# Nanobody side chains at the surface of RidA

An arginine projects from a helix of the target, the enamine deaminase RidA from Alphaproteobacteria, and meets the starting nanobody in two ways: it pairs its charge with an aspartate and offers a packing surface to a leucine. Both partners lie in the nanobody's CDR3 loop, which also reaches the target's loops and N-terminal segment. CDR1 and CDR2 rest against helical surface nearby.

Target sequence: MMTNISALPLSMVRQAGDLVFISGQLSLADGKVFGDDIVTQTGRALDGLEGHLASLGLDLTDVVKTTIWITSKENFAGFNTTYAARFSAPYPARSTVVSDLVLDGALVEIEAVAQLRR

Starting nanobody sequence: EVQLVESGGGLVQPGGSLTLSCAASGFTVSIASMAWYRQAPGKKRELVAGISPSGTITYADSVKGRFTISRDNAKNSVYLQMNSLRAEDTAVYYCAANPVDPNNPNGLKDYWGQGTLVTVSS

Backbone model:
């Protein structure tokens, strides 16, 4: 049985003033982790982030902060290369930490804060 | 309902070109990641090219410089221009869409077309 994320006590997108907080994105398909490598999972997590931003009329250039959890130091280079291809200067402020993740098979989770356009 | 309809496959000689088209309905292509995958007999499905909502493009190494993905938002369609085709490009080509999943919005919902066959043969 797949985990039903919509039943969890969280807002996927939460606006506070001019800032929009977007819950951590993962590489999921039908509630399960998709992909067995860091490049695939990072790309799909960023695709999810872009999808939420697009629904608000925003894109990755509006992101001012990212927080990234990866499950292993060995995955940092692959994560960072994939991430770098999607962003442009000025880059978001960023934290990247090594941590276990709640879902089996997850290698990366990306949380973001974006700024609404005036 | 979401639908993806591929067209443009066929038989072509090595060195030839084809353009594949994917017409989408039920969602707007500009808000989803769109991709072309291919599957040869006895092999697993592999990514060929992708385009993100913001327009960031990715290619498999095996097709870089030969294939070009593009998106036409006015026609709600995605294309794959395939040049310098080789026998190893023979496969069924699938259009995929990966919008945010409304039921699991920290992830994606994967939609697939029916596939279009490309055969590269003398």
């Amino acid at each position: 049985m797949m985990t039903n994320i919509s039943a969890l006590p969280l807002s996927m997108v939460r606006q506070a003033g001019d800032l929009v907080f977007i819950s951590g994105q993962l590489s999921l398909a039908d509630g399960k982790v998709f992909g067995d490598d860091i490049v695939t999972q990072t790309g799909r997590a960023l695709d999810g982030l872009e999808g939420h931003l697009a629904s608000l009329g925003l894109d990755l250039t509006d992101v001012v902060k990212t927080t990234i959890w990866i499950t292993s130091k060995e995955n940092f280079a692959g994560f960072n290369t994939t991430y770098a291809a999607r962003f442009s200067a000025p880059y978001p402020a960023r934290s990247t930490v090594v941590s276990d993740l709640v879902l089996d098979g997850a290698l990366v989770e990306i949380e973001a804060v974006a700024q609404l356009r005036r | 309902e979401v639908q993806l309809v591929e067209s443009g496959g066929g038989l072509v000689q090595p060195g030839g070109s084809l353009t594949l088209s994917c017409a989408a309905s039920g969602f707007t292509v500009s808000i989803a990641s769109m991709a072309w995958y291919r599957q040869a007999p006895g092999k697993k499905r592999e990514l060929v090219a992708g385009i993100s909502p913001s327009g960031t493009i990715t290619y498999a190494d095996s097709v870089k410089g030969r294939f070009t993905i593009s998106r036409d938002n006015a026609k709600n369609s995605v294309y794959l221009q395939m040049n310098s085709l080789r026998a190893e490009d023979t496969a069924v080509y699938y259009c995929a869409a990966n919008p945010v999943d409304p039921n699991n919005p920290n992830g994606l919902k994967d939609y697939w077309g029916q596939g279009t066959l490309v055969t590269v043969s003398s």

All structures and binding effects here come from computation rather than experiment, so they may be mistaken. Residues are numbered sequentially along each chain, not by an antibody scheme. Each mutant makes one replacement in the running best, initially the starting nanobody, and is compared with it.

## CDR3 and the target's loops

P105M replaces a CDR3 proline that rests against target M12 and forms a backbone hydrogen bond to target H52. The mutant is a poorer predicted binder. It cannot be placed reliably on the target, so its contacts are unknown. Proline's ring restricts the backbone, and a flexible methionine may hold the loop's shape less well.

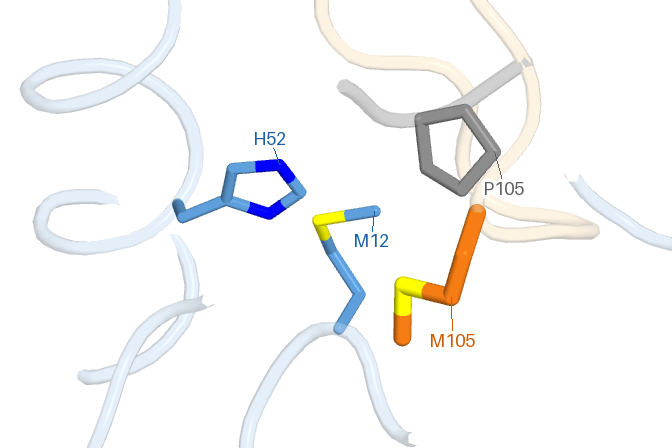
P105M overlaid on the earlier pose, with the old side chain in gray, the new one in orange and target M12 and H52 in blue. Here and below, any dashes link polar atoms that lie close in one sampled model; the text counts only contacts that most of the models share.

K109N puts a neutral amide in place of the CDR3 lysine that forms a salt bridge with target D30. The result is a poorer predicted binder, with no dependable model of the complex. Asparagine has neither the charge nor the reach of lysine, making loss of the ion pair a likely cause.

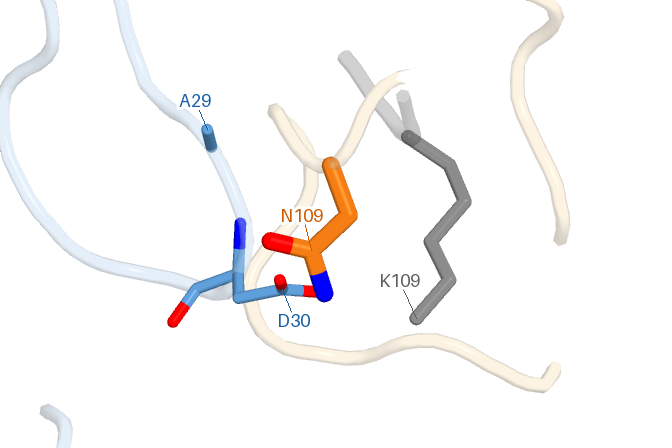
K109N superimposed on the earlier pose, beside target A29 and D30.

G107D adds an acidic side chain where a CDR3 glycine only grazes target L26 and L28. This mutant is a poorer predicted binder, and its position on the target is uncertain. A carboxylate may sit badly near those leucines and the acidic target D30, or the loop may need glycine's backbone freedom.

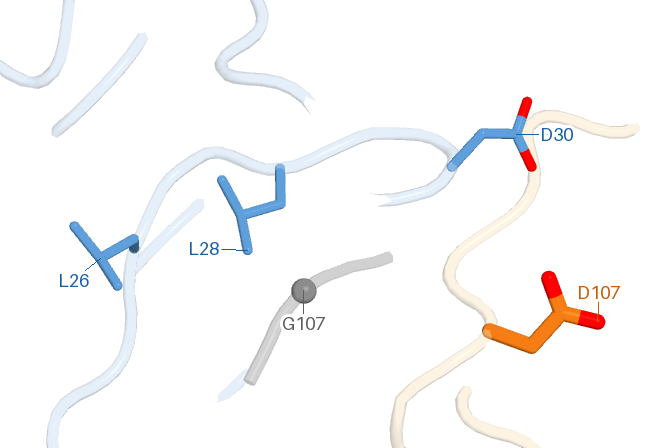
G107D laid onto the earlier pose, with target L26, L28 and D30.

## CDR2 beside the charged helices

S52G removes the side chain of a CDR2 serine in light contact with target D47, E50 and R86. The mutant is about as good a predicted binder as the running best and is not carried forward. Glycine brushes only target E50, and binder S33 loses its hydrogen bond to target D47. These contacts apparently contribute little here, or their loss is offset.

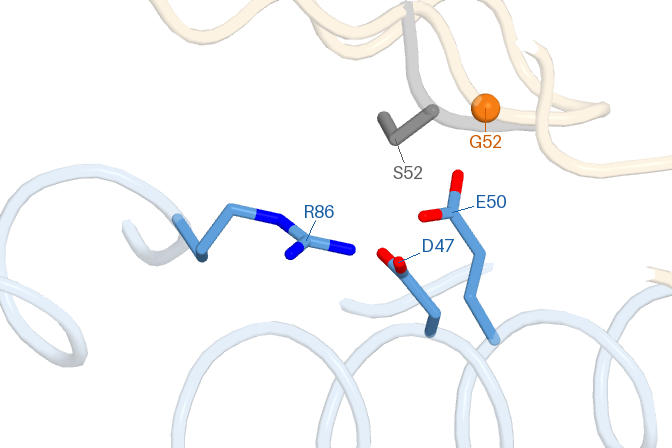
S52G with target D47, E50 and R86.

## CDR3 between the loops and the helix

D101H exchanges a CDR3 aspartate that lies close to another negative charge, target D30. The histidine version is a poorer predicted binder and yields no trustworthy bound structure. Relieving repulsion would ordinarily help, so the contacts do not explain the result.

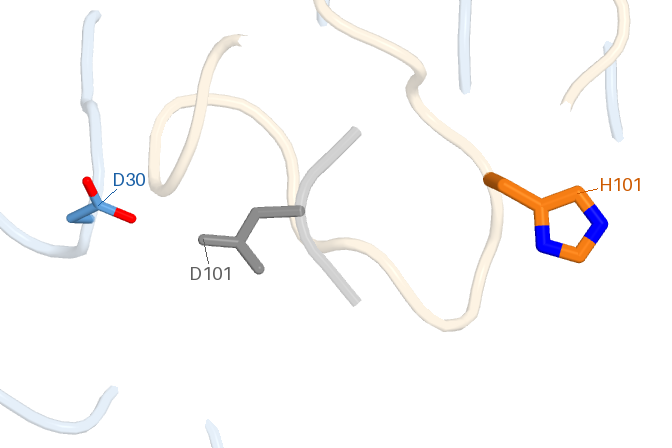
D101H overlaid on the earlier pose, near target D30.

P105H brings a polar aromatic ring to the site where proline touches target M12 and bonds through its backbone to target H52. It gives a poorer predicted binder whose placement is unresolved. Histidine and methionine differ greatly, but both lack proline's backbone constraint, which may be the common cause.

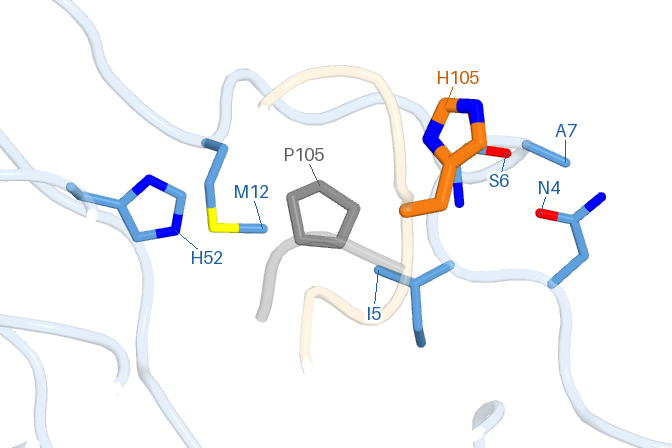
P105H superimposed on the earlier pose, among target N4, I5, S6, A7, M12 and H52.

V100I lengthens a CDR3 valine that lies against target G48, G51 and H52. The mutant is a better predicted binder and becomes the running best. Isoleucine keeps the same partners, while binder N104 gains packing against target G31, and binder K109 against target D30. Glycines leave a shallow hollow on a helix face, and the extra carbon probably fills this one more fully.

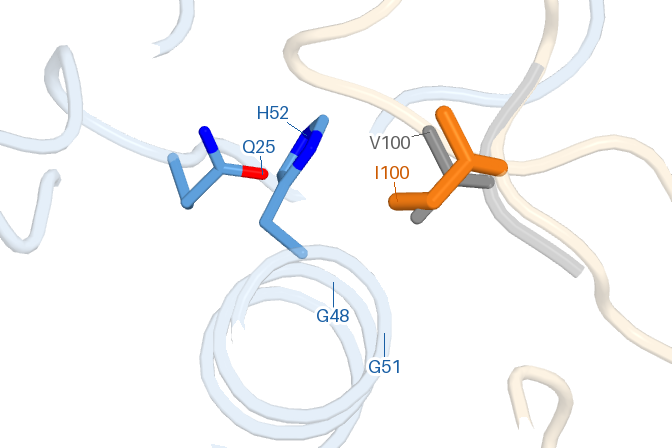
V100I with target Q25, G48, G51 and H52.

## The base of CDR3 and target R44

D110Y substitutes tyrosine for the aspartate that makes a salt bridge with target R44. This is a much poorer predicted binder, for which no reliable complex emerges. Tyrosine is bulky and uncharged, so the result suggests that the ion pair helps anchor the loop, although crowding could also contribute.

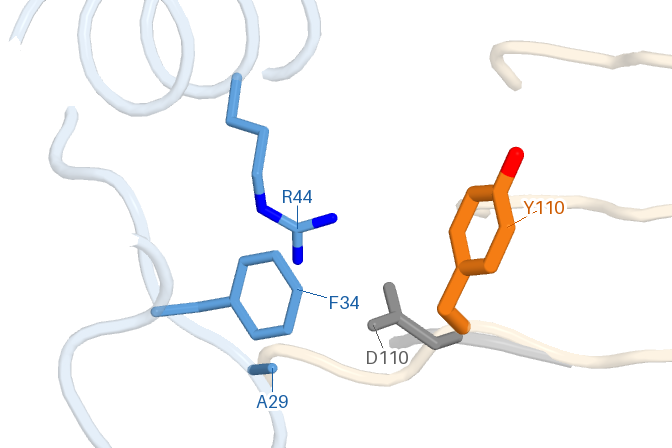
D110Y laid onto the earlier pose, with target A29, F34 and R44.

N98S shortens an asparagine near the start of CDR3 that makes only glancing contact with target R44. The mutant is a much better predicted binder, and S98 joins I100 in the running best. Serine touches the arginine just as lightly, and binder K109 loses its packing against target D30, so the contacts do not account for the gain. A smaller side chain may let the base of the loop settle more comfortably.

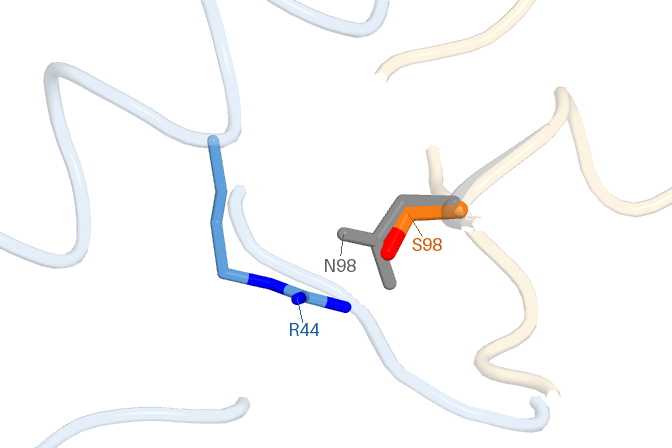
N98S beside target R44.

## The CDR3 tip and the target's N-terminal segment

P105A trims the proline, which in the running best lies against target I5 and M12 and bonds through its backbone to target H52. A much poorer predicted binder results. Alanine retains the hydrogen bond and the contact with target M12 but loses target I5, and binder L108 no longer packs against target D47. Since small and large replacements alike do harm, the ring's shape and rigidity probably matter more than size alone.

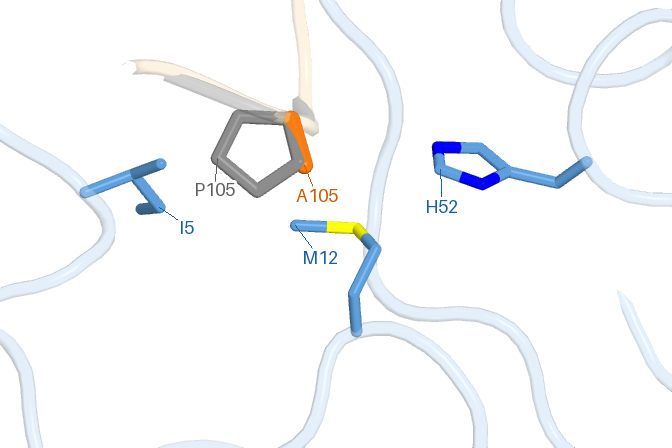
P105A with target I5, M12 and H52.

N103S alters an asparagine that skims target N4 and I5. With serine here, the nanobody is a poorer predicted binder. Only the light touch on target N4 remains. Shorter reach may be responsible, though such faint contacts offer little explanation.

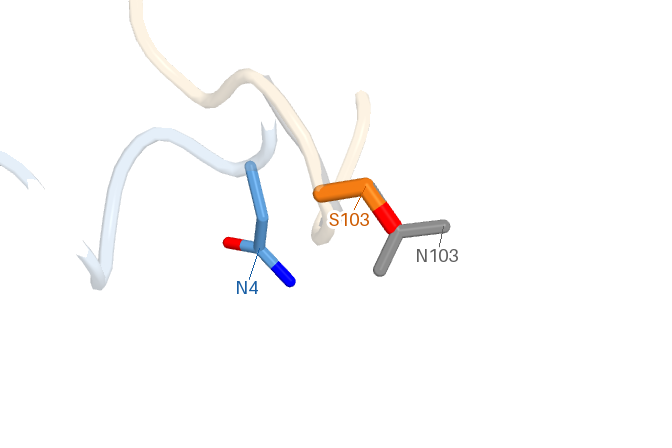
N103S next to target N4.

## CDR2 and target R86

T56Y places an aromatic ring where a CDR2 threonine leans on target R86. The mutant is a better predicted binder and is carried forward with S98 and I100. Tyrosine covers target A85 as well as R86, although binder L108 gives up its packing against target D47. A flat ring suits the long side chain of arginine and the methyl group of alanine, so broader coverage is the likely benefit.

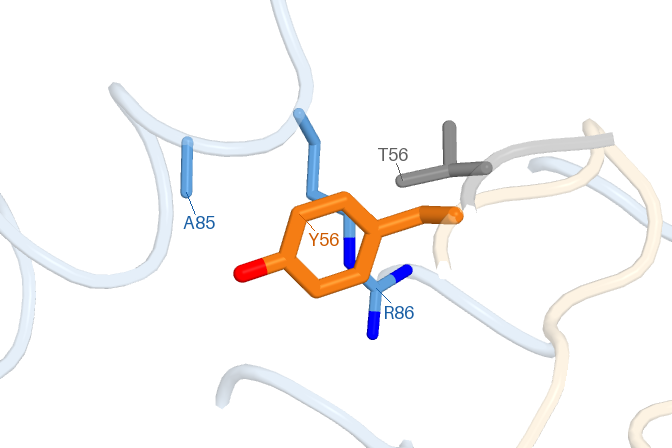
T56Y with target A85 and R86.

## Along the CDR3 contact surface

L108V shortens the leucine that rests on target R44 and shares a main-chain hydrogen bond with target L28. The valine mutant is a much poorer predicted binder. It touches target D47 and loses both original interactions. Packing also disappears between binder P53, S54 and N104 and target G51, E50 and I5, respectively. Valine branches right next to the backbone, which may disturb the main-chain pairing and shift the wider interface.

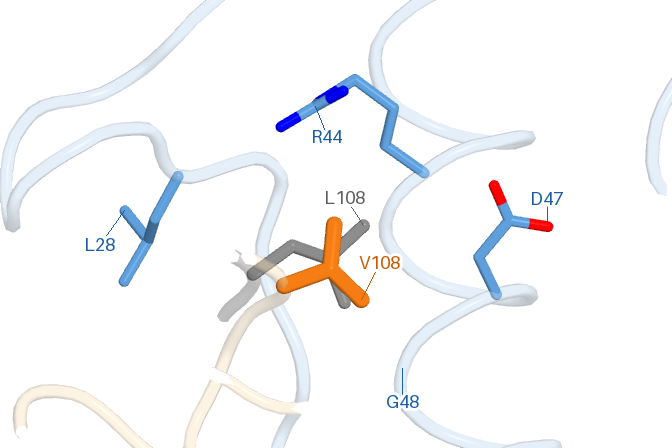
L108V among target L28, R44, D47 and G48.

D101H is now made in the running best that carries S98, I100 and Y56, where the aspartate still sits near target D30. Here it produces a much poorer predicted binder, again without a credible placement. The aspartate may help organize CDR3 itself, a role that contacts with the target would not reveal.

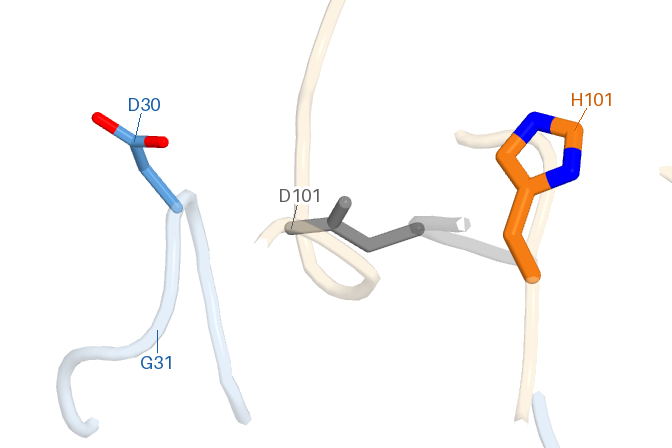
D101H overlaid on the earlier pose, near target D30 and G31.

N106Y enlarges an asparagine that contacts target I5 and M12 and pairs its backbone with that of target L26. The mutant is a poorer predicted binder. Tyrosine preserves those interactions and adds packing against target L10 and L26, while binder N104 loses its packing against target G31. Fitting the hydroxyl-tipped ring into this largely nonpolar patch may cost more than the added contact returns.

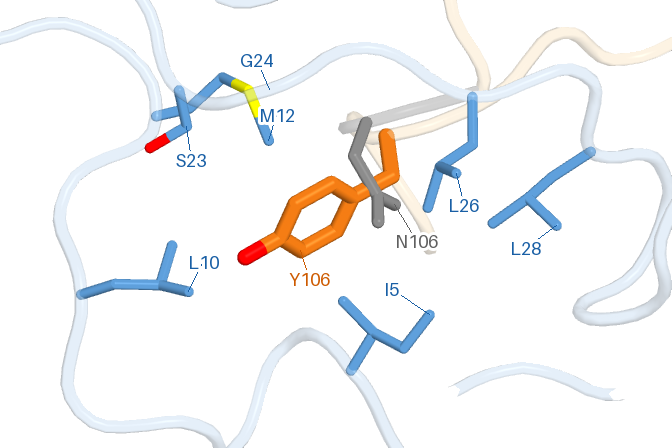
N106Y with target I5, L10, M12, S23, G24, L26 and L28.

S98T adds a methyl group to the serine that lightly touches target R44. The outcome is a much poorer predicted binder. Threonine also just grazes the arginine, but binder P53, S54 and N104 lose packing against target G51, E50 and G31, respectively. Both asparagine and threonine fare far worse than serine, suggesting a tight space where extra bulk changes how the nanobody sits.

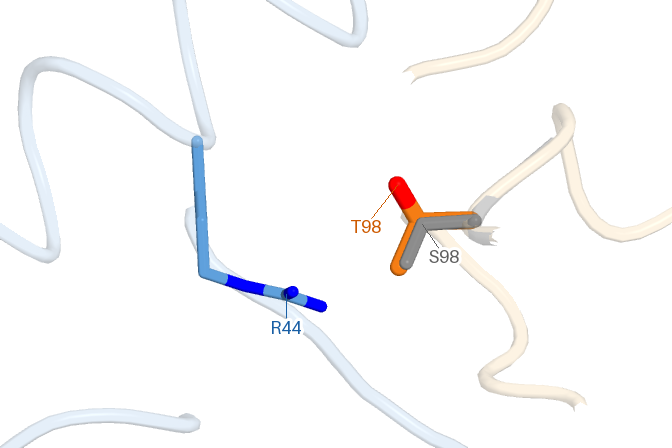
S98T beside target R44.

## CDR2 and target E50

P53T replaces the CDR2 proline lying against target E50 and G51. The threonine version is a poorer predicted binder. It trades that packing for a hydrogen bond to target E50, and binder I31 and S54 lose packing against target A54 and E50. Binder L108 and K109 regain it against target D47 and D30, evidently without compensating. Proline's close fit to the helix seems worth more than a hydrogen bond that must compete with water.

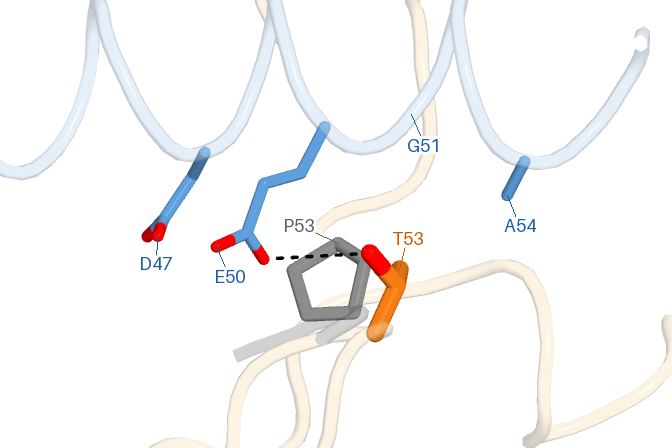
P53T with target D47, E50, G51 and A54.

## CDR3 near target D30 and M12

D101N removes the charge from the aspartate neighboring target D30 while nearly preserving its shape. The mutant is a much poorer predicted binder, and its bound arrangement cannot be established. Taken with the histidine results, this points to a need for the carboxylate itself, although the contacts with the target do not show why.

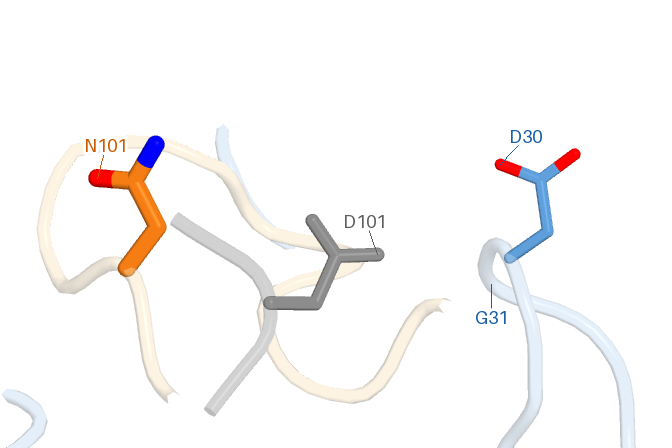
D101N superimposed on the earlier pose, with target D30 and G31.

N106F introduces a nonpolar ring where asparagine touches target I5 and M12 and bonds to the main chain of target L26. It is a comparable predicted binder, and the running best keeps asparagine. Phenylalanine maintains these interactions and also reaches target L10. A ring is therefore tolerated without clear benefit, which suggests that tyrosine's penalty comes from its hydroxyl group.

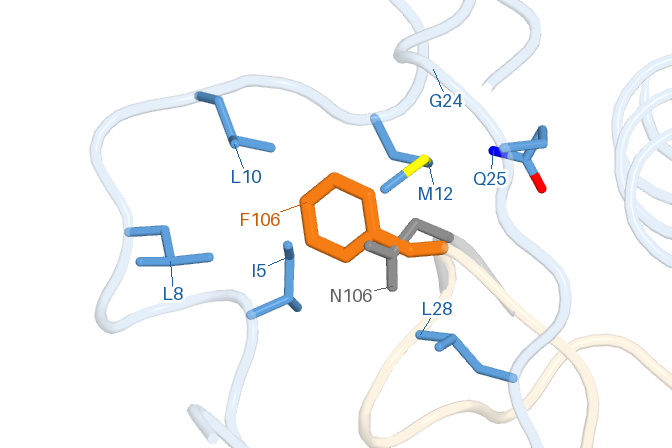
N106F among target I5, L8, L10, M12, G24, Q25 and L28.

## The whole interface

The best design overall is T56Y/N98S/V100I, a much better predicted binder than the starting nanobody, and its interface is modelled with confidence.

Final nanobody sequence: EVQLVESGGGLVQPGGSLTLSCAASGFTVSIASMAWYRQAPGKKRELVAGISPSGYITYADSVKGRFTISRDNAKNSVYLQMNSLRAEDTAVYYCAASPIDPNNPNGLKDYWGQGTLVTVSS

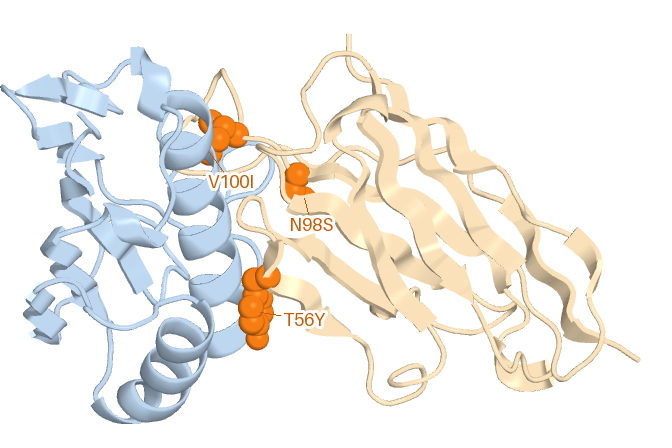
The final complex, with the target in pale blue, the binder in pale orange and side chains that differ from the start as orange spheres.

The predictions favor a binder whose CDR3 carries most of the interface. Its backbone pairs with target L26 and L28 through positions 106 and 108, while binder K109 and D110 supply opposite charges to target D30 and R44. Within this loop, the preferred side chains are a small serine at 98, isoleucine at 100 over the target's helical glycines, proline at 105, glycine at 107 and leucine at 108. Binder N103 is worth keeping, as is D101 despite its like-charged neighbor. In CDR2, the predictions favor proline at 53 against the helix and tyrosine at 56 across target A85 and R86.

The replacements to avoid are those that remove either of these prolines, neutralize binder positions 101, 109 or 110, or introduce branching next to the backbone at 98 or 108. Binder position 52 tolerates glycine, and 106 tolerates phenylalanine but fares worse with tyrosine. Added nonpolar surface improves predicted binding at 56 and 100, where it lies over the target's helices and leaves the backbone pairing and salt bridges in place.